Side-chain swaps in a nanobody against CopZ

A cysteine flanked by two aspartates marks the binding site on the copper chaperone CopZ from Bacteroidota. It lies in an acidic loop, beside strands that carry both hydrophobic and charged side chains.

The target sequence, which may be one domain of the protein: MTTVEIFKTNVCEPRTGQRLIKKLLRHYPEARINFDLEDCDRVLRVEGRLLSSEQIAATLQNEGFECEVLN

The starting nanobody: QVQLVESGGGSVQAGGSLRLSCAASGKTYSLYRMGWFRQAPGKEREGVAALRVYGGVTYYADSVKGRFTVSLDNAKNTVYLQMNSLKPEDTALYYCAAADQPDSRRLNPGNYDYWGQGTQVTVSA

Predicted structure:
Amino acid sequence: MTTVEIFKTNVCEPRTGQRLIKKLLRHYPEARINFDLEDCDRVLRVEGRLLSSEQIAATLQNEGFECEVLN
Amino acid sequence: QVQLVESGGGSVQAGGSLRLSCAASGKTYSLYRMGWFRQAPGKEREGVAALRVYGGVTYYADSVKGRFTVSLDNAKNTVYLQMNSLKPEDTALYYCAAADQPDSRRLNPGNYDYWGQGTQVTVSA
């Protein structure tokens, strides 16, 4: 079952976003992952199967970025 | 996979109000942004208003700021466009649109994946 998880972040740079996408793809190789860095919440959208919002948030947090579910 | 159905169009005199509705059905879990576009005869489709589904952030074309309000009823998967102080220039076929992907050009029709058939709004002088 495919789901979507939406996060607000403090990621500012496109190069950083691409690096983080690569890290997330190691956990979710079939996922579709995008940032909207011009958005006021610098949104991260992850679409895929068997997603864990806690794992996704931890991945960014371990890299020093804020990441929390956006409802 | 997502179907959009507009309603609420009609004819009104200048200065009047209308409220458009757009009901979304199908796989609505994927929707990130919903918006309203319009097209007058002989003109290109233009963005009117949009909202980000999560957190309710809204965007408006300059020509409608202060007069139009976009809103979402998440429980009904329905987006609304409240149109006040209508002008003859607002006459157009109004389309509801939705997008799965985040994108910086919120009012660009090329960034929307799903479209309704449109509902006509006619504003007479």

All structures and outcomes here come from computation, with nothing measured at the bench. Residues are numbered sequentially along each chain, without an antibody numbering scheme. The nanobody meets the target through its loops CDR1, CDR2 and CDR3. Each variant is built on and compared with the current lead, which is initially the starting design.

1. What happens with Y54M in CDR2 and D100G and R106S in CDR3? Predicted binding is far weaker, and no reliable complex emerges. In the current lead, binder Tyr54 rests against target Ile6 and Asn71, the backbone of binder Asp100 hydrogen-bonds to target Arg45, and binder Arg106 forms salt bridges with target Asp36 and Asp39. Any of the swaps could be responsible.

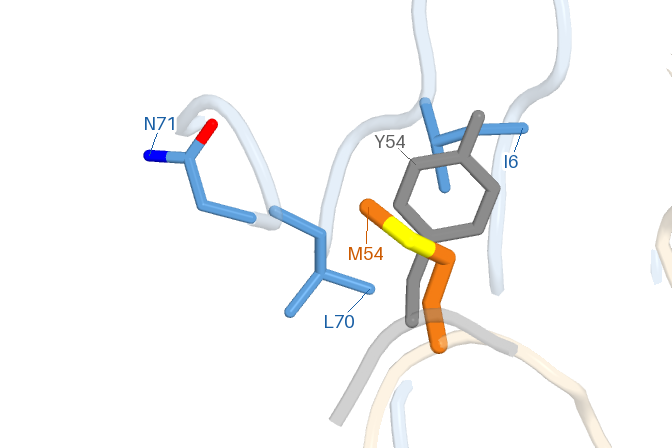
Y54M near target Ile6, Leu70 and Asn71, with the old side chain in gray, the new one in orange and target residues in blue. Each close-up shows one of several predicted models, with close polar atoms joined by dashes; the text goes by what most predictions agree on, which may be fewer bonds.

2. How does Y54I fare alongside P102E? The pair is expected to hurt badly, leaving the nanobody's placement uncertain. Binder Pro102 in CDR3 normally lies against target Asn34, Asp36 and Arg45. A glutamate there may repel Asp36, while isoleucine at binder position 54 may cover target Ile6 less well than an aromatic ring.

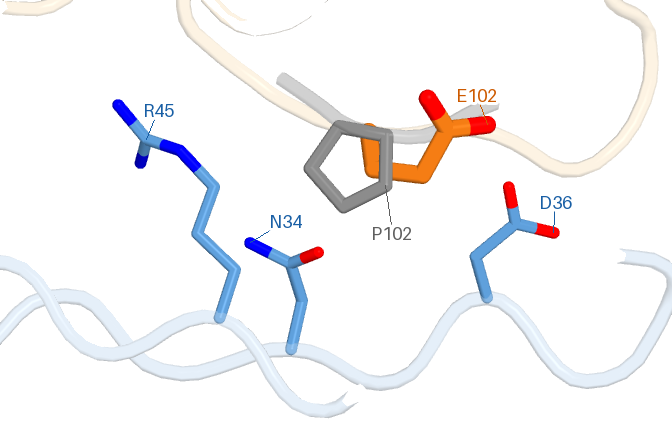
P102E with target Asn34, Asp36 and Arg45.

3. What do Y29D in CDR1 and Q101Y in CDR3 do? Together they are predicted to be harmful. Binder Tyr101 trades glutamine's hydrogen bond to target Asn34 for bonds to target Arg32 and Glu47, and leans on Arg32 and Arg45. Binder Asp29, however, only grazes target Val4, which Tyr29 covers. Losing that hydrophobic contact may outweigh the new bonds.

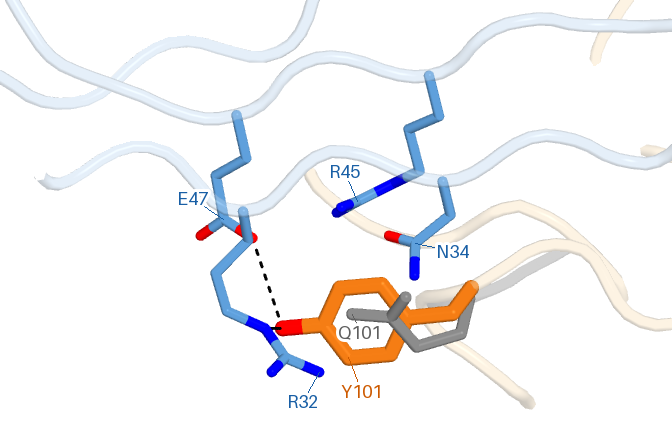
Q101Y among target Arg32, Asn34, Arg45 and Glu47.

4. What if CDR2 takes both Y54E and G55L? Predicted binding is much weaker, with no dependable binding mode. The current lead has Tyr54 against target Ile6 and Asn71, and Gly55 hydrogen-bonded to Asn71, backbone to backbone. A charged glutamate probably suits hydrophobic Ile6 poorly, though leucine's share cannot be separated out.

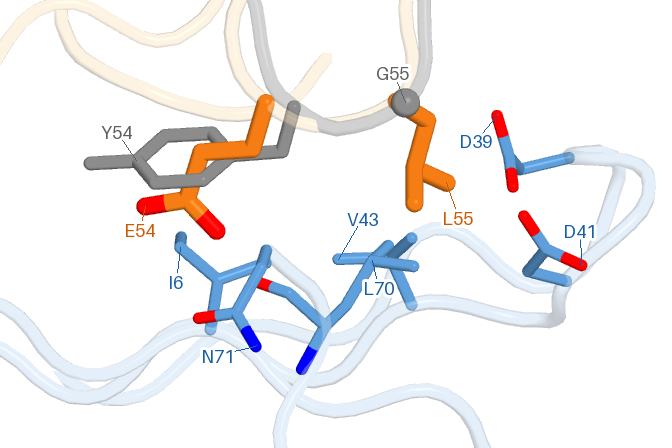
Y54E and G55L, laid onto the earlier design's pose, near target Ile6, Val43, Leu70 and Asn71.

5. Where do G55S and R106G take the design? They are predicted to be very harmful, and the complex cannot be modelled with confidence. Serine replaces binder Gly55 at its backbone bond to target Asn71. Glycine removes the charge that binder Arg106 offers target Asp36 and Asp39, and may also loosen CDR3.

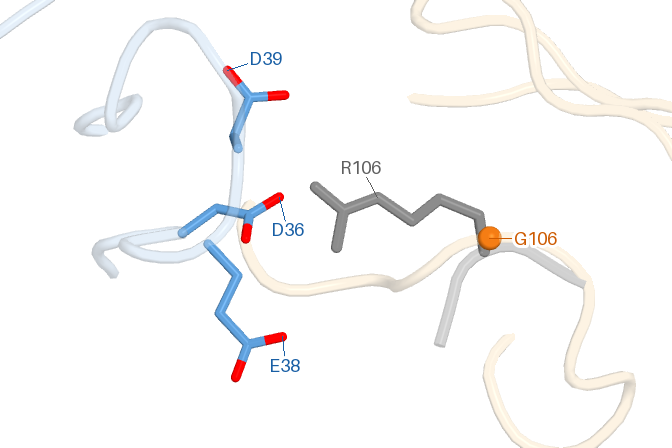
R106G, laid onto the earlier design's pose, beside target Asp36, Glu38 and Asp39.

6. What comes of G55R with D103N? Predicted binding is stronger, and this variant becomes the current lead. In place of glycine's bond to target Asn71, binder Arg55 lies along target Leu70 and hydrogen-bonds to its backbone, a good use of arginine's long stem and polar tip. Binder Asn103 only brushes target Asp36, as the aspartate does, but may ease charge repulsion. Either swap could account for the gain. Elsewhere, binder Tyr32 gains a hydrogen bond to target Asp36, and binder Arg106 loses its salt bridges, which suggests they are dispensable.

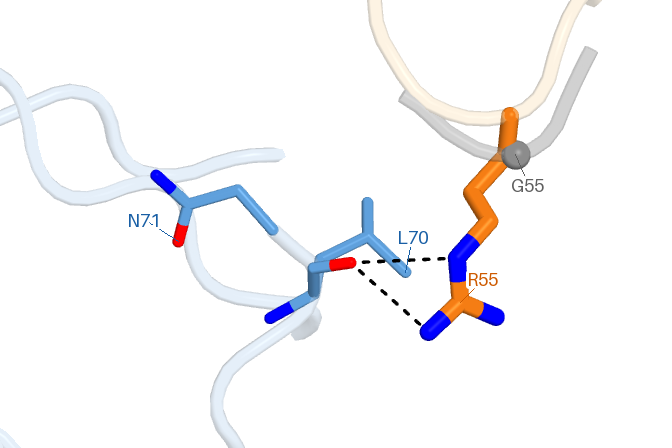
G55R beside target Leu70 and Asn71.

7. How do Y32I, P102R and R105Y act together? They are expected to hurt greatly, and no trustworthy pose results. Binder Tyr32 in CDR1 sits against target Ile6, Asp36 and Val43, and isoleucine cannot reproduce its hydrogen bond to Asp36. Arginine in place of binder Pro102 may crowd or repel target Arg45. Binder Arg105 has no lasting target contact to lose.

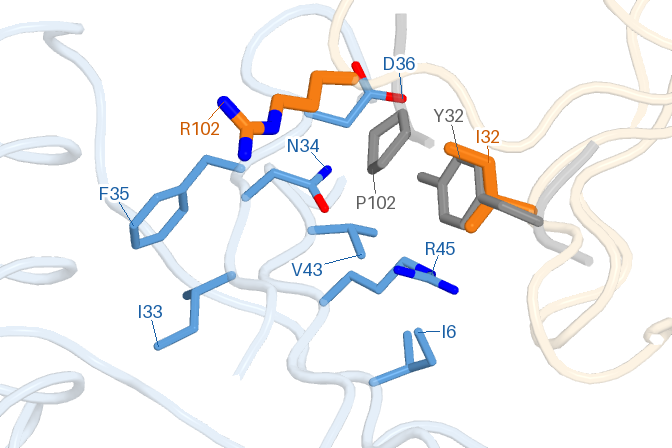
P102R and Y32I with target Ile6, Asn34, Asp36, Val43 and Arg45.

8. What is the effect of S30D and S104L? Predicted binding is far weaker. Binder Ser30 hydrogen-bonds through its backbone to target Arg45, whereas Asp30 puts a negative charge near target Glu47, a likely source of repulsion. Binder Leu104 rests on target Glu38 just as serine does. Binder Tyr59 gains a hydrogen bond to target Asp39, while binder Arg55 loses its bond to target Leu70.

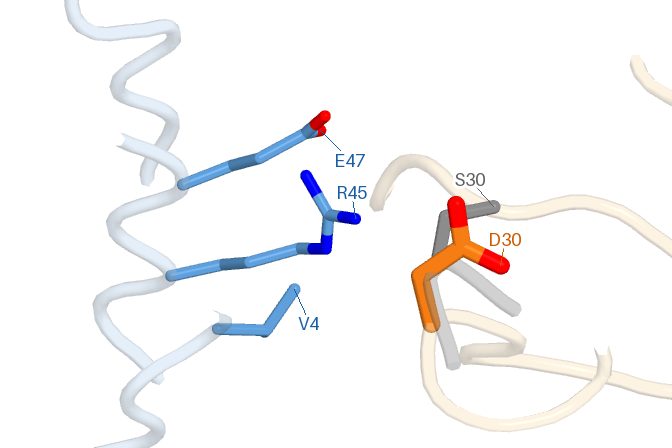
S30D near target Val4, Arg45 and Glu47.

9. What follows from the phenylalanine swaps Y32F and R52F? The combination is predicted to be very harmful, with no convincing fit to the target. Binder position 32 keeps its ring but loses the hydroxyl that can bond to target Asp36. Position 52 in CDR2 loses the charge that pairs with target Asp39 and Asp41. This acidic stretch probably needs polar partners.

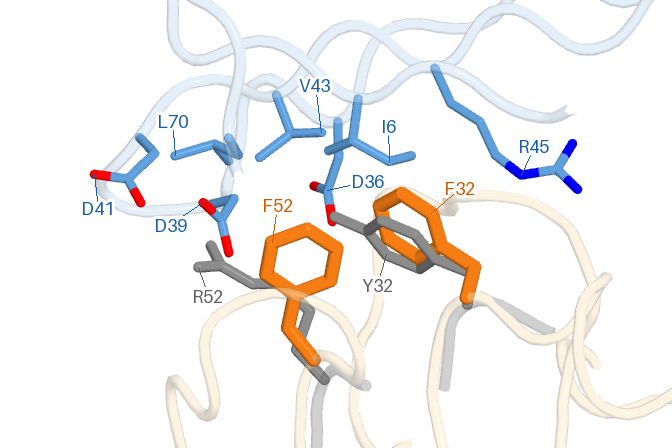
Y32F and R52F with target Ile6, Asp36, Asp39, Asp41 and Val43.

10. How does the design respond to R55G, Q101V and N103Y? The swaps are predicted to be harmless but bring no gain, so the current lead stays. Binder Gly55 gives up target Leu70, binder Val101 touches target Asn34 where Gln101 now rests on target Arg32, and binder Tyr103 finds no regular partner. Binder Tyr54 and Ser104 slip off target Asn71 and Glu38, respectively. A new hydrogen bond from binder Tyr59 to target Asp39 may partly compensate.

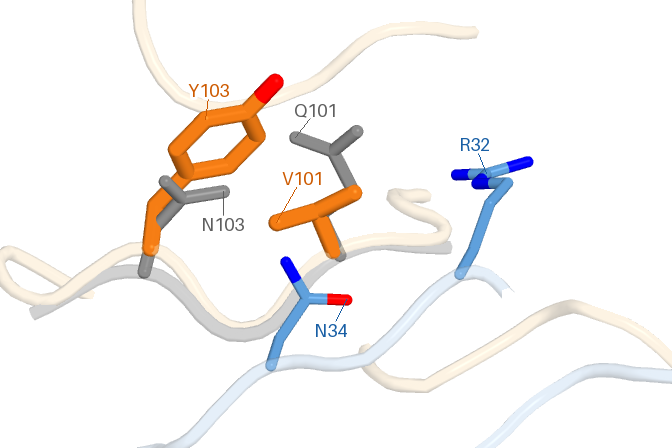
Q101V and N103Y near target Arg32 and Asn34.

11. What about R55G with P102G? This pair is expected to hurt. The contact with target Leu70 goes again, and binder Gly102 only skims target Asn34, Asp36 and Arg45, where proline fits closely. Binder Tyr59 again bonds to target Asp39. Since R55G is tolerated in variant 10, losing proline's ring and rigidity is the likelier cause.

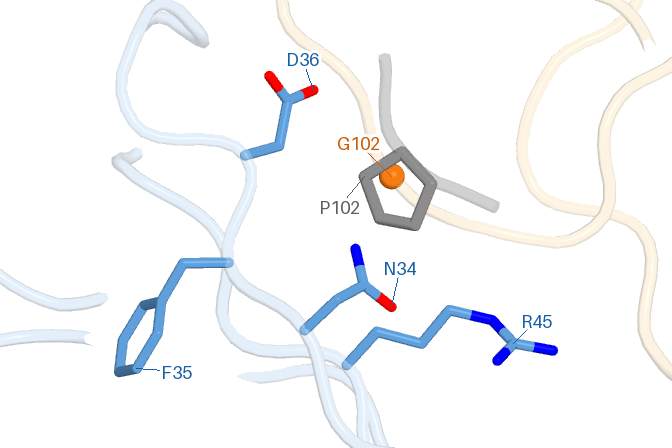
P102G beside target Asn34, Phe35, Asp36 and Arg45.

12. And if R55G is paired with Q101P? Predicted binding is much weaker. Binder Pro101 hardly reaches target Arg32, against which glutamine rests, and CDR2 again loosens its hold on target Leu70 and Asn71. These contacts do not explain so large a drop. Proline may force an unsuitable backbone shape at this point in CDR3.

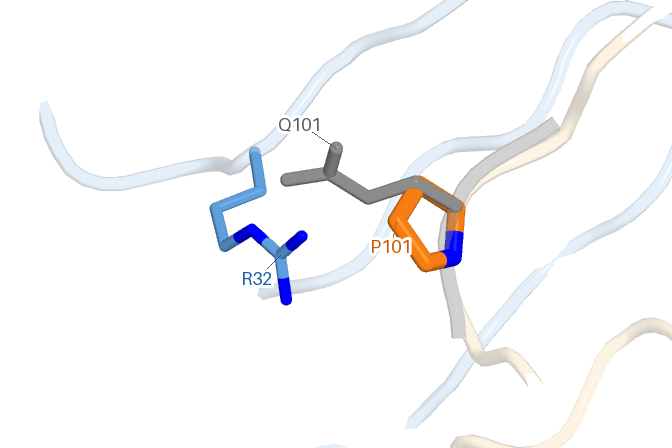
Q101P next to target Arg32.

13. What do R33K and D100T change? They are predicted to be harmful. Binder Arg33 in CDR1 forms a salt bridge with target Asp36, which lysine fails to keep despite its matching charge, perhaps because it is shorter. Binder Thr100 retains the backbone bond to target Arg45 but drops the salt bridge that Asp100 makes to target Arg32 in the current lead. Binder Tyr32 also leaves target Ile6, and the return of binder Arg106's salt bridges does not make up the difference.

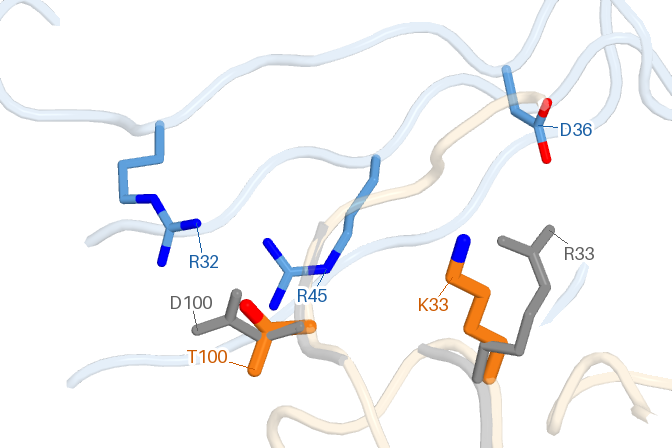
D100T and R33K with target Arg32, Asp36 and Arg45.

14. How does a variant with R52Q and R105D compare? Its predicted binding is far weaker, and its position on the target is unresolved. Neutral glutamine cannot replace binder Arg52's salt bridges to target Asp39 and Asp41. Binder Arg105 has no consistent partner, but an aspartate there adds negative charge near an acidic loop, so both swaps may contribute.

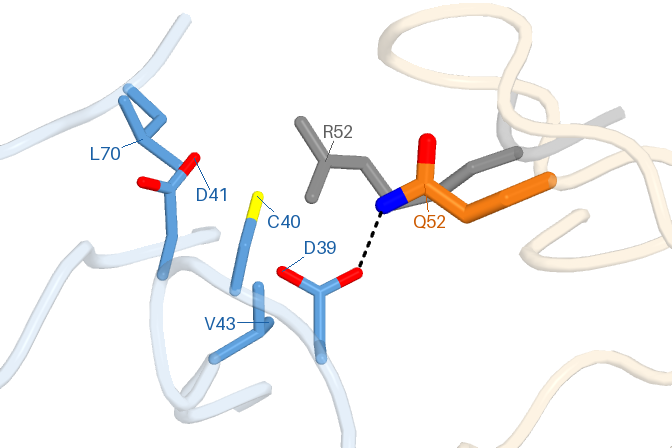
R52Q near target Asp39, Cys40, Asp41 and Val43.

15. What happens when CDR3 takes Q101A, N103T and R105G? The set is predicted to be helpful and is carried forward in the current lead. Binder Ala101 has only glancing contact with target Arg32 and Asn34, binder Thr103 stays at the fringe of target Asp36, and binder Gly105 just reaches target Glu38. The gains lie elsewhere: binder Tyr32 settles against target Arg45, and binder Tyr59 hydrogen-bonds to target Asp39. Smaller side chains may let the nanobody seat more closely.

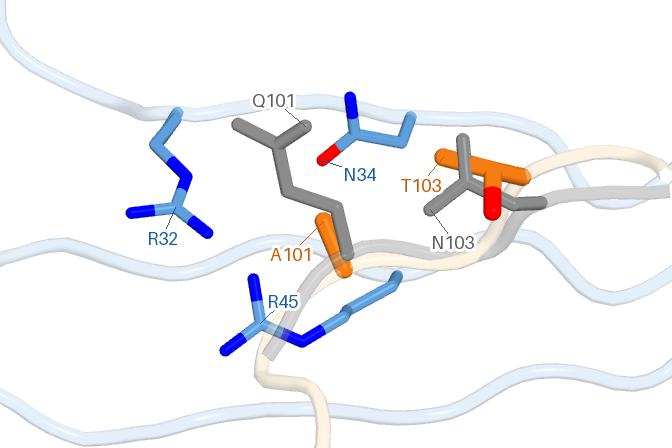
Q101A and N103T with target Arg32, Asn34 and Arg45.

16. What do T103G and G105P bring? They are expected to help, and the variant becomes the current lead. Neither new residue keeps even the light contact of its predecessor with target Asp36 or Glu38. Between them, binder Ser104 gains a hydrogen bond to target Glu38, while binder Pro102 moves off target Arg45. A flexible glycine and a rigid proline may together favor a turn that positions the serine.

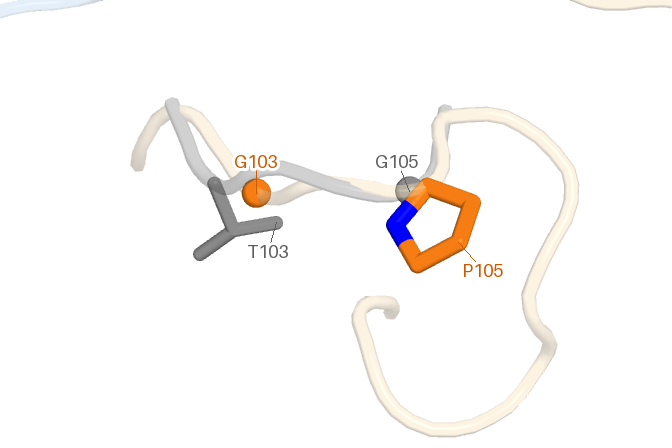
T103G and G105P, with no target residue close enough to be drawn.

17. How does CDR1 take Y29K with S30P? Predicted binding is about the same, and the current lead is kept. Binder Tyr29 covers target Thr2 and Val4, whereas Lys29 forms a salt bridge with target Glu47 but approaches the like charges of target Arg32 and Arg45. Binder Pro30 exchanges serine's backbone bond to target Arg45 for contact with Val4. Along with shifts in CDR2 and CDR3, these gains and losses seem to cancel.

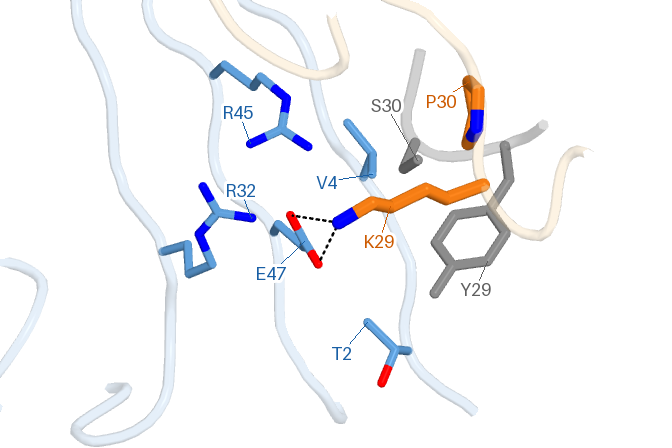
Y29K and S30P among target Thr2, Val4, Arg32, Arg45 and Glu47.

18. What if Y29K comes with G103T? Predicted binding is weaker. Here binder Lys29 makes no salt bridge and scarcely meets target Val4. Binder Thr103, like glycine, stays clear of the target, and binder Arg106 gains contact with target Glu38. Uncovering Val4 with no Pro30 to fill in is a plausible cost, though threonine may also alter the CDR3 turn.

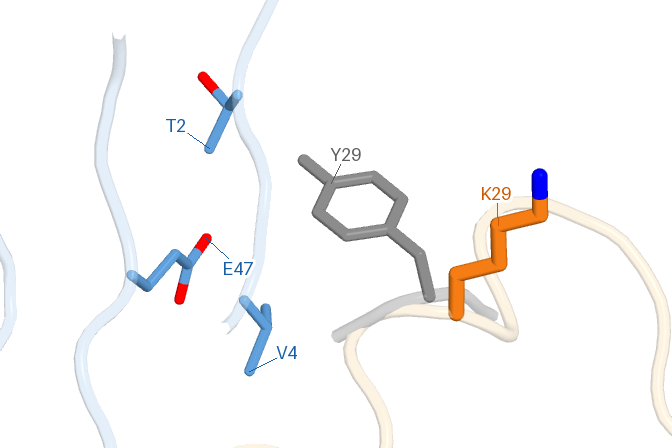
Y29K near target Thr2, Val4 and Glu47.

19. What results from Y29K with N111G? The pair is expected to hurt severely. Binder Lys29 keeps none of tyrosine's contact with target Thr2 and Val4. Binder Ser104 loses its bond to target Glu38, although binder Ala101 and Pro102 close in on target Arg45. Neither asparagine nor glycine at binder position 111 holds the target, so any effect there is probably indirect, through the shape of CDR3.

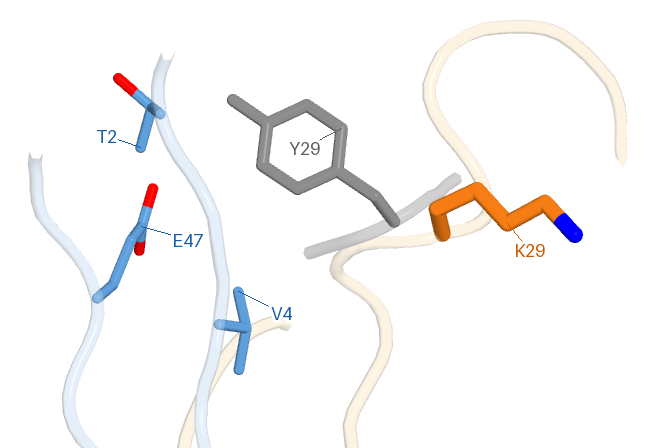
Y29K with target Thr2, Val4 and Glu47.

The best design overall is variant 16, which differs from the start by G55R, Q101A, D103G and R105P. Its predicted binding is far stronger than the starting design's, and its interface is modelled with confidence.

Its sequence: QVQLVESGGGSVQAGGSLRLSCAASGKTYSLYRMGWFRQAPGKEREGVAALRVYRGVTYYADSVKGRFTVSLDNAKNTVYLQMNSLKPEDTALYYCAAADAPGSPRLNPGNYDYWGQGTQVTVSA

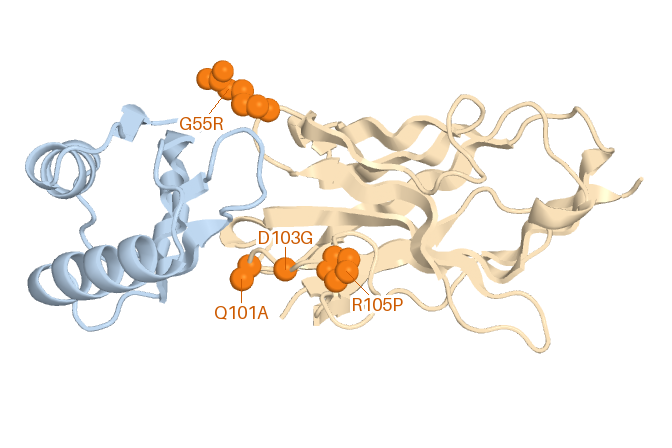
The whole final complex, with the target in pale blue, the binder in pale orange and the side chains that differ from the start as orange spheres.

What does this target want from a binder? Every variant combines swaps, so the preferences of single positions are inferred. Facing the acidic stretch, the predictions favor arginines and hydrogen-bond donors: binder Arg33 and Tyr32 at target Asp36, binder Arg52 at target Asp39 and Asp41, and binder Ser104 and Arg106 at target Glu38. Binder Val57 covers target Cys40 in both the starting and final designs, though it is never varied.

Over the hydrophobic patches, the predictions favor broad or long side chains: binder Tyr29 on target Thr2 and Val4, binder Tyr32 and Tyr54 around target Ile6, and binder Arg55 along target Leu70. Target Arg45 is met by the backbones of binder Ser30 and Asp100. In CDR3, they favor keeping Pro102 against target Asn34 and Asp36, with compact residues that shape the loop at positions 101, 103 and 105.

The predictions weigh against acidic side chains at binder positions 29, 30, 54, 102 and 105, against proline at 101, and against replacing Tyr32, Arg33, Arg52, Tyr54, Pro102 or Arg106. Asn111 also deserves caution, even though it has no steady contact with the target.